# Mutating an antibody Fv against ErpA

A helical glutamate stands out at this site on ErpA, a bacterial iron-sulfur cluster insertion protein. The starting antibody Fv surrounds it with aromatic side chains from VH and arginines from VL. All structures and binding changes here are computed, and none has been measured.

Target sequence: MQLPPIVTPRAYERLSEIGAAEDGKALRVAVEGGGCSGFQYEIKLDEPAGDDLVLEESGEKVVVDPVSLPFLAGATIDFSDELIGARFTIDNPNASSSCGCGTSFSM

Starting design: VH: QVQLVQSGSELKKPGASVKVSCKASEYNFTDYFMNWVKQAPGQGFEWMGWIRPKVGKLTYAQGFTGRFVFSLDTSVSTAYLQISSLKAEDTATYYCANLYRDEQQYWGQGTTVTVSS VL: DVVMTQTPPSLPVNPGEPASISCRSSQSPLDSDIIVERHWYLQKPGQSPQLLIYKGSNRASGVPDRFSGSGSGTDFTLKISWVEAEDVGVYFCSQRLGRLRTFGGGTKLEIK

In silico complex, binder last:
Amino acid sequence: MQLPPIVTPRAYERLSEIGAAEDGKALRVAVEGGGCSGFQYEIKLDEPAGDDLVLEESGEKVVVDPVSLPFLAGATIDFSDELIGARFTIDNPNASSSCGCGTSFSM
Amino acid sequence: QVQLVQSGSELKKPGASVKVSCKASEYNFTDYFMNWVKQAPGQGFEWMGWIRPKVGKLTYAQGFTGRFVFSLDTSVSTAYLQISSLKAEDTATYYCANLYRDEQQYWGQGTTVTVSS
Amino acid sequence: DVVMTQTPPSLPVNPGEPASISCRSSQSPLDSDIIVERHWYLQKPGQSPQLLIYKGSNRASGVPDRFSGSGSGTDFTLKISWVEAEDVGVYFCSQRLGRLRTFGGGTKLEIK
Repeated sequence: MQLPPIVTPRAYERLSEIGAAEDGKALRVAVEGGGCSGFQYEIKLDEPAGDDLVLEESGEKVVVDPVSLPFLAGATIDFSDELIGARFTIDNPNASSSCGCGTSFSM
Repeated sequence: QVQLVQSGSELKKPGASVKVSCKASEYNFTDYFMNWVKQAPGQGFEWMGWIRPKVGKLTYAQGFTGRFVFSLDTSVSTAYLQISSLKAEDTATYYCANLYRDEQQYWGQGTTVTVSS
Repeated sequence: DVVMTQTPPSLPVNPGEPASISCRSSQSPLDSDIIVERHWYLQKPGQSPQLLIYKGSNRASGVPDRFSGSGSGTDFTLKISWVEAEDVGVYFCSQRLGRLRTFGGGTKLEIK
């Protein structure tokens, strides 16, 4: 079993503010090849799939597919409340470098 | 198909309490949010908030954070709206509604609460 | 909080004529994450609301194609390309902004 990502209380509260669970949606965090540093995150609202890791608090869910999970072991998924650029963020201990925007990284 | 059946209309005095029930006929009651909506006579709708049956979490709209309490009995697939310290302005028809997604929206028949001295 | 302004409040129409009902929301979300959905309902006398249009332009099952919804930004519109006697009732717009919902004040459609 791999160490799951950690989702902060603020990230779950943001999903409630968005209205995600009401539509049967979760926050999908995935890792794709490509980007400026060799890997990139994909963060979107999506319905859970049967083989997803499901992280849940107070009815809100974050999901990670089995292929992405090793890249996100022990990562922290949070939400930044900046007045400009409010967004979900990922603090990933598996990354050796990242783009300034936080959407790409290298191993 | 979801069907929401509400308790009968009530006549109350100011200061009393009322508890409106809303029974769902669908097996997956806990998969849907239960919304409450107020319609004063001759007026539009005011969304009062919702309760999440699966976890019991509540959201009350502003203006409904005091005398209004949502609750559930999942063993009989029933949601409740309790209004305490009734005022004349609480005279309205109250609807329970499942406003899940897309065209999957179901409304109870409404329960009229009349508050008169 | 969000204010929904619905116009007109009353709409007398001859059978066969078109009708148009407008709603304006006082807010549009500043960030792209918050779900925004807009709906139209018909409440016939003595009945619960019935969904006509969901997510701006999608007709609910059983709704005739003479009903259409459109809009952009904070403004959205319900159109009936020709009114029939069965269309009598009060029409309500609504907006979902994330977990929050707001309704317009209603438009009473009547046959002249």

Numbering runs sequentially along each chain. Binder residues carry the prefix VH or VL, and residues without one belong to the target. The glutamate is E22, in an acidic stretch running from E13 to D23. Each candidate is made from the best design so far and compared with it.

## VL G98V

VL G98, in CDR-L3, lightly brushes E17, I18, G19 and E22. Would valine here bind ErpA more weakly or more strongly?

Result: Much more weakly, by prediction. The candidate has no reliable binding arrangement. Glycine probably allows a close approach or a backbone shape that valine cannot match. The starting design stays.

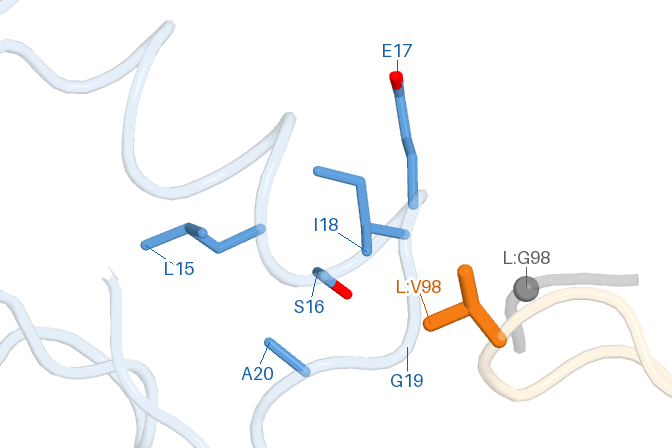
VL G98V overlaid on the earlier design's pose near E17, I18 and G19, with the old side chain gray, the new one orange and target residues blue. In every panel, a dashed line is a polar contact in that particular model; a bond that most other predictions lack is treated as absent in the text.

## VH Y100G

VH Y100, in CDR-H3, rests against E22. What happens to affinity when glycine replaces it?

Result: Predicted affinity rises. The glycine makes no lasting target contact, but VH K57 gains a salt bridge with E13. Removing the ring may let the Fv settle into a better position. This becomes the best design so far.

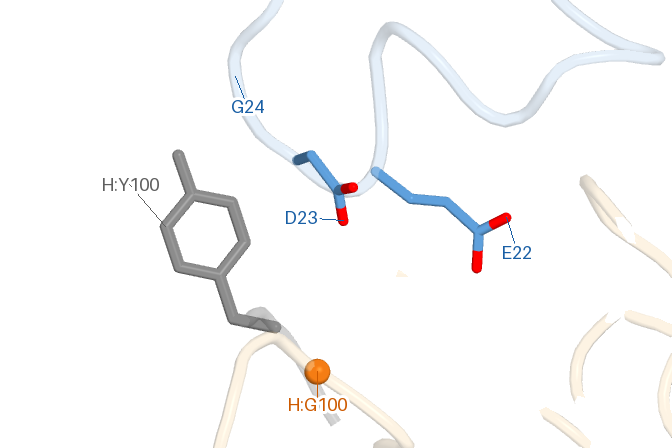
VH Y100G beside target E22, D23 and G24.

## VL D33M

VL D33, in CDR-L1, now forms a salt bridge with R14 and lies against I18. Is methionine here deleterious to binding?

Result: No, it is predicted to be advantageous. Methionine nestles against K44, L45 and F88, while VL I35 gains contact with D23. Covering this largely hydrophobic patch with a long, flexible side chain seems worth more than the lost salt bridge. The mutation is carried forward with VH Y100G.

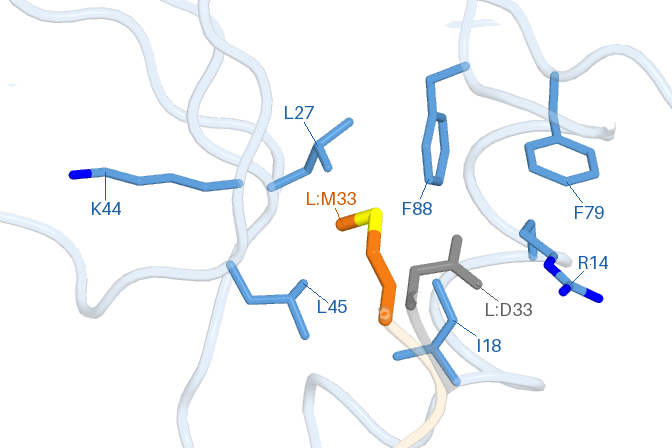
VL D33M among target R14, I18, K44, L45 and F88.

## VH R52Y

VH R52, in CDR-H2, sits against G59 in a target loop. How does the tyrosine candidate compare with the best design so far?

Result: It matches it closely in computed affinity. Tyrosine only grazes A21 and G59, which suggests that the arginine's contact contributes little. The mutation is not kept.

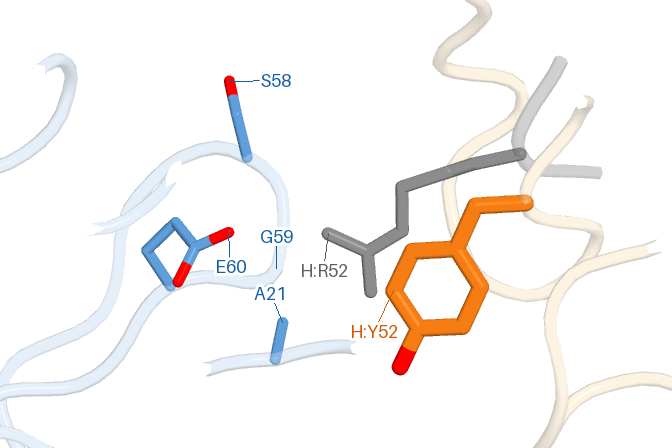
VH R52Y near target A21, S58, G59 and E60.

## VH R101K

VH R101, in CDR-H3, leans on D23. If the budget covers only mutations that improve binding, does lysine qualify?

Result: It doesn't; predicted binding is flat. Lysine keeps the positive charge but makes no persistent target contact, so touching D23 from here appears optional. Arginine stays.

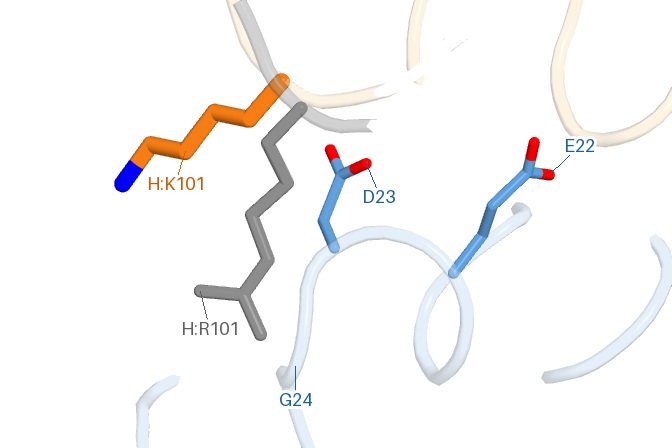
VH R101K near target E22, D23 and G24.

## VL G98V with VH G100 and VL M33

VL G98 still skims E17, I18, G19 and E22. Would valine strengthen the grip in this updated design?

Result: No, the modelled grip is far weaker. Again no dependable complex emerges. The mutations adopted elsewhere apparently do nothing to relieve the constraint here, and glycine remains.

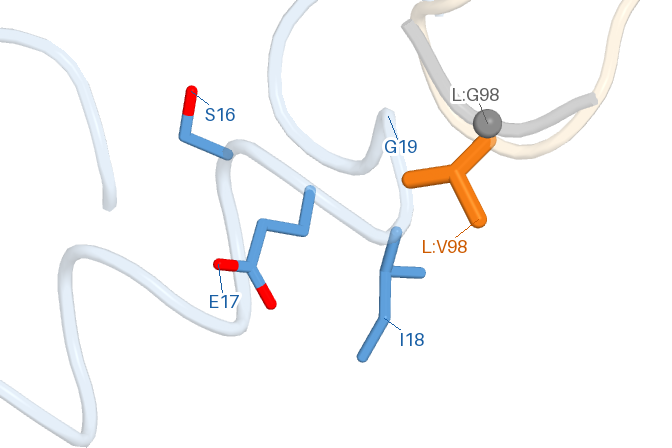
VL G98V overlaid on the earlier design's pose beside target S16, E17, I18 and G19.

## VL R99I

VL R99, in CDR-L3, forms a salt bridge with E13 and a hydrogen bond to S16. It also lies against E17, to which it is hydrogen-bonded backbone to backbone. Would isoleucine bind more weakly or more strongly?

Result: More weakly, the prediction says. Isoleucine makes only glancing contact with S16, E17 and G19, and the polar interactions disappear. A branched hydrocarbon seems a poor partner for this polar helix surface. The candidate is dropped.

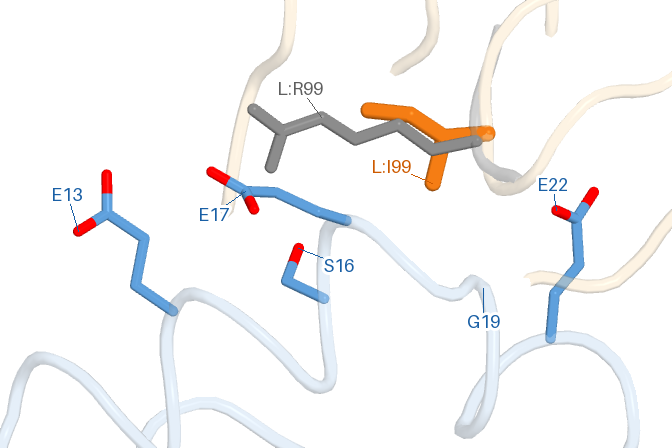
VL R99I beside target E13, S16, E17 and G19.

## VL R96N

VL R96, in CDR-L3, forms salt bridges with E22 and D23 and hydrogen-bonds to the G19 backbone. What happens to affinity with asparagine in its place?

Result: Predicted affinity falls sharply. The candidate cannot be placed on the target with confidence. Asparagine is short and neutral, so it probably lacks both the reach and the charge to tie these groups together. Arginine is retained.

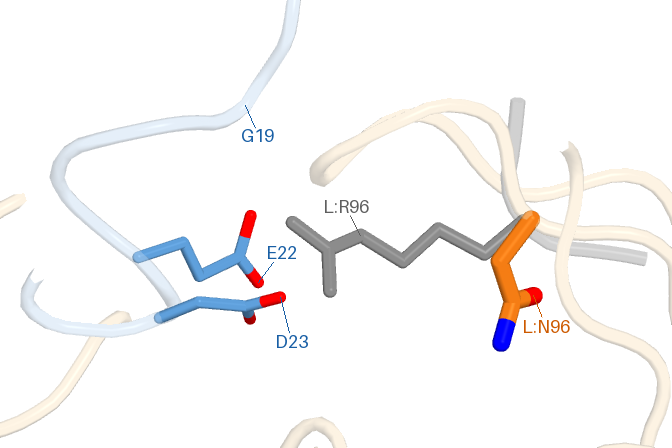
VL R96N overlaid on the earlier design's pose near target G19, E22 and D23.

## VL I34Y

VL I34, in CDR-L1, rests on R14. Is tyrosine here deleterious to binding?

Result: No, it is predicted to be neutral. Tyrosine hydrogen-bonds to R14 and spreads over R14, E17 and I18. The added contacts bring no clear benefit, a reminder that a larger interface need not be a better one. The mutation is left out.

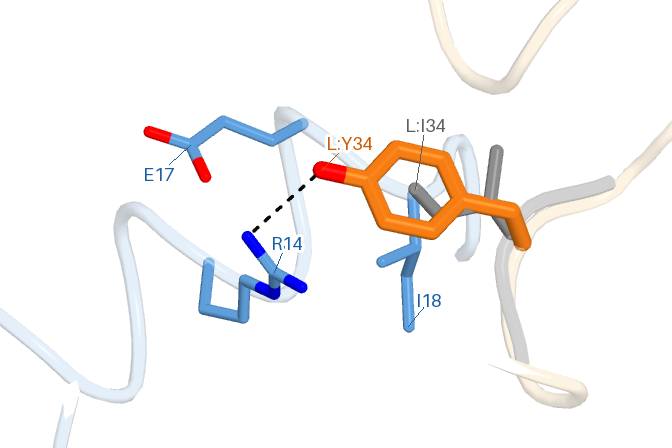
VL I34Y beside target R14, E17 and I18.

## VL I34G

Glycine at the same position removes the side chain that meets R14. How does this candidate compare with the best design so far?

Result: The two are about level in predicted affinity. Glycine just brushes I18. VL M33 gains contact with I43, while VL I35 loses its backbone hydrogen bond with I18. Since both a large ring and no side chain are tolerated, VL position 34 probably contributes little. Isoleucine stays.

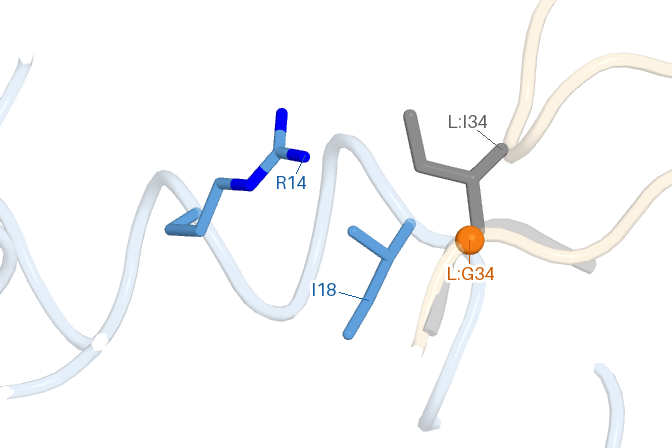
VL I34G near target R14 and I18.

## VL G98F

This mutation puts an aromatic ring on VL G98, which lightly touches E17, I18, G19 and E22. Does it qualify as an improvement?

Result: It doesn't; computed binding drops steeply. No trustworthy bound structure is found. As with valine, the likely trouble is crowding or strain in the loop, and the candidate is discarded.

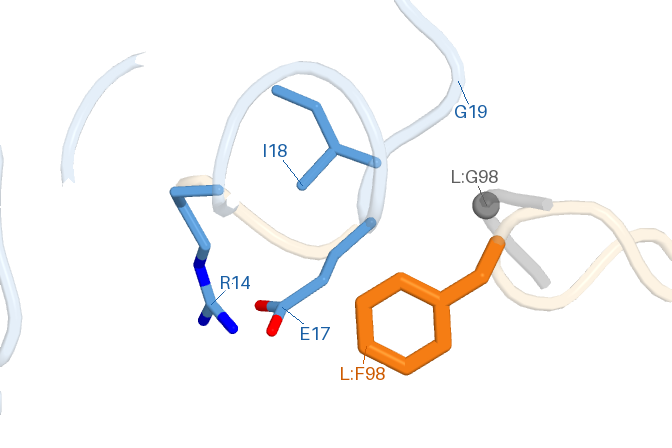
VL G98F overlaid on the earlier design's pose near target R14, E17, I18 and G19.

## VL R99N

Here asparagine replaces the VL arginine that engages E13, S16 and E17. Would it strengthen the grip?

Result: No, predicted binding stays roughly where it was. Asparagine gives up the E13 salt bridge, but it hydrogen-bonds to S16, including its backbone, lies against S16 and E17, and preserves the backbone bond with E17. Set beside isoleucine, this suggests that hydrogen bonding matters more here than charge. With no gain, arginine remains.

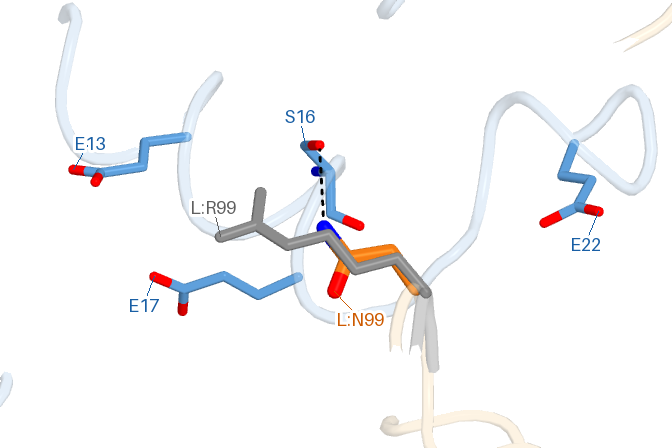
VL R99N beside target E13, S16 and E17.

## VH R52N

This candidate shortens VH R52, which lies against G59, to asparagine. Would it bind more weakly or more strongly?

Result: Probably neither; the predictions are roughly equal. Asparagine makes faint contact with S58 and G59. Arginine, tyrosine and asparagine all perform alike, so this position seems to demand little. The design is unchanged.

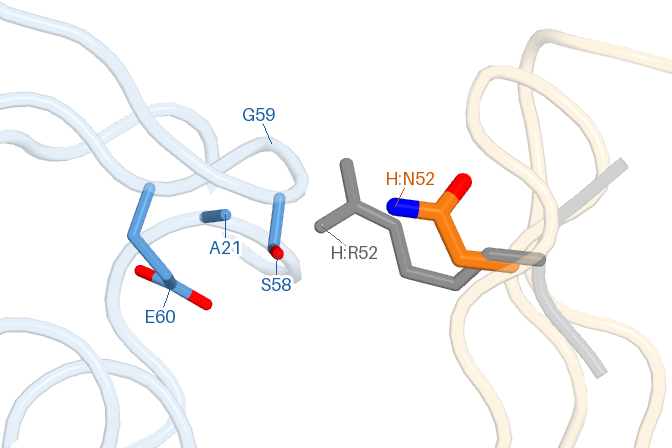
VH R52N near target A21, S58, G59 and E60.

## VL G98R

Arginine brings a positive charge to VL G98, which grazes the acidic E17 and E22 as well as I18 and G19. What happens to affinity?

Result: Modelled affinity falls a long way. Once more there is no credible pose. Branched, aromatic and charged replacements all fare badly, which points to space or backbone geometry as the limit. Glycine is kept.

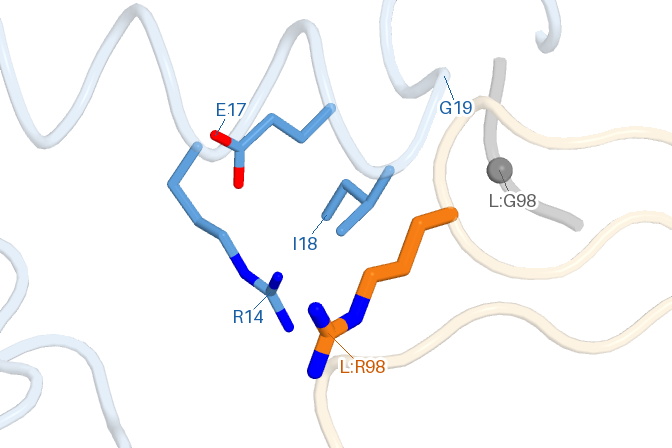
VL G98R overlaid on the earlier design's pose near target R14, E17, I18 and G19.

## VL E37H

VL E37, in CDR-L1, sits close to D23, and both are negatively charged. Is histidine here deleterious to binding?

Result: No, the prediction finds it advantageous. Histidine lies against D23 and hydrogen-bonds to it. The gain plausibly comes from exchanging repulsion for a favorable polar contact. The mutation joins VH Y100G and VL D33M in the best design so far.

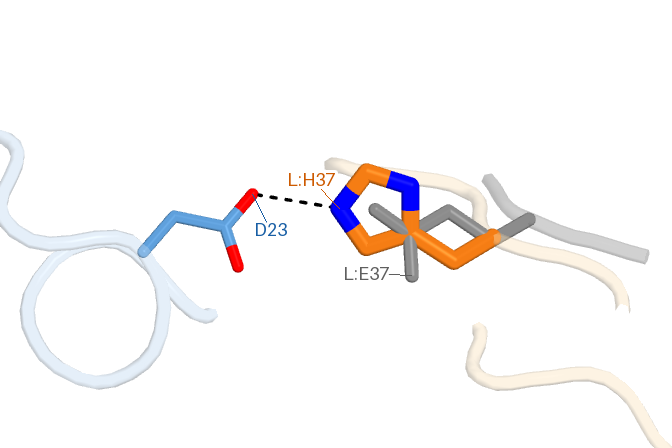
VL E37H beside target D23.

## VL M33V

VL M33 rests against K44, L45 and F88. How does a candidate with valine here compare with the best design so far?

Result: It falls far short in predicted affinity. Valine touches I18 and L45 but no longer meets K44 or F88. VH R101 gains a hydrogen bond to the D23 backbone, which does not make up the loss. Hydrophobic character alone seems insufficient without methionine's reach, and methionine stays.

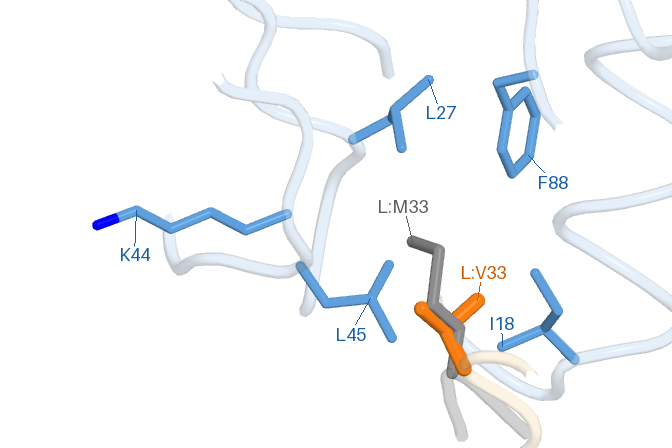
VL M33V among target I18, L27, K44, L45 and F88.

## The resulting design

The best design overall combines VH Y100G, VL D33M and VL E37H. It is predicted to bind far better than the starting Fv, and its interface is modelled with confidence.

Final design: VH: QVQLVQSGSELKKPGASVKVSCKASEYNFTDYFMNWVKQAPGQGFEWMGWIRPKVGKLTYAQGFTGRFVFSLDTSVSTAYLQISSLKAEDTATYYCANLGRDEQQYWGQGTTVTVSS VL: DVVMTQTPPSLPVNPGEPASISCRSSQSPLDSMIIVHRHWYLQKPGQSPQLLIYKGSNRASGVPDRFSGSGSGTDFTLKISWVEAEDVGVYFCSQRLGRLRTFGGGTKLEIK

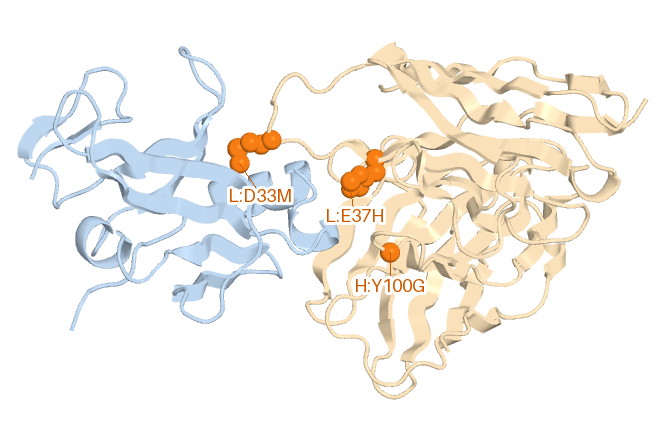
The whole final complex, with the target pale blue, the binder pale orange and the side chains that differ from the start shown as orange spheres.

## What ErpA wants from a binder

The predictions favor an interface carried mainly by VL. At the acidic E22 and D23, they favor a long, positively charged arginine at VL 96 and a hydrogen-bonding histidine at VL 37. VL R101 also pairs with E22, and VL I35 rests on I18, D23 and L45, though neither was mutated.

Along the helix, they favor glycine at VL 98 and a polar side chain at VL 99, either arginine or asparagine, that can hydrogen-bond to S16. At K44, L45 and F88, they favor a long, flexible hydrophobic residue such as methionine at VL 33. Glycine is preferred to tyrosine at VH 100, while VH 52, VH 101 and VL 34 tolerate the replacements tried without gaining from them.

The predictions argue against bulk at VL 98, a short neutral residue at VL 96, a branched hydrophobic residue at VL 33 or VL 99, and a negative charge facing D23.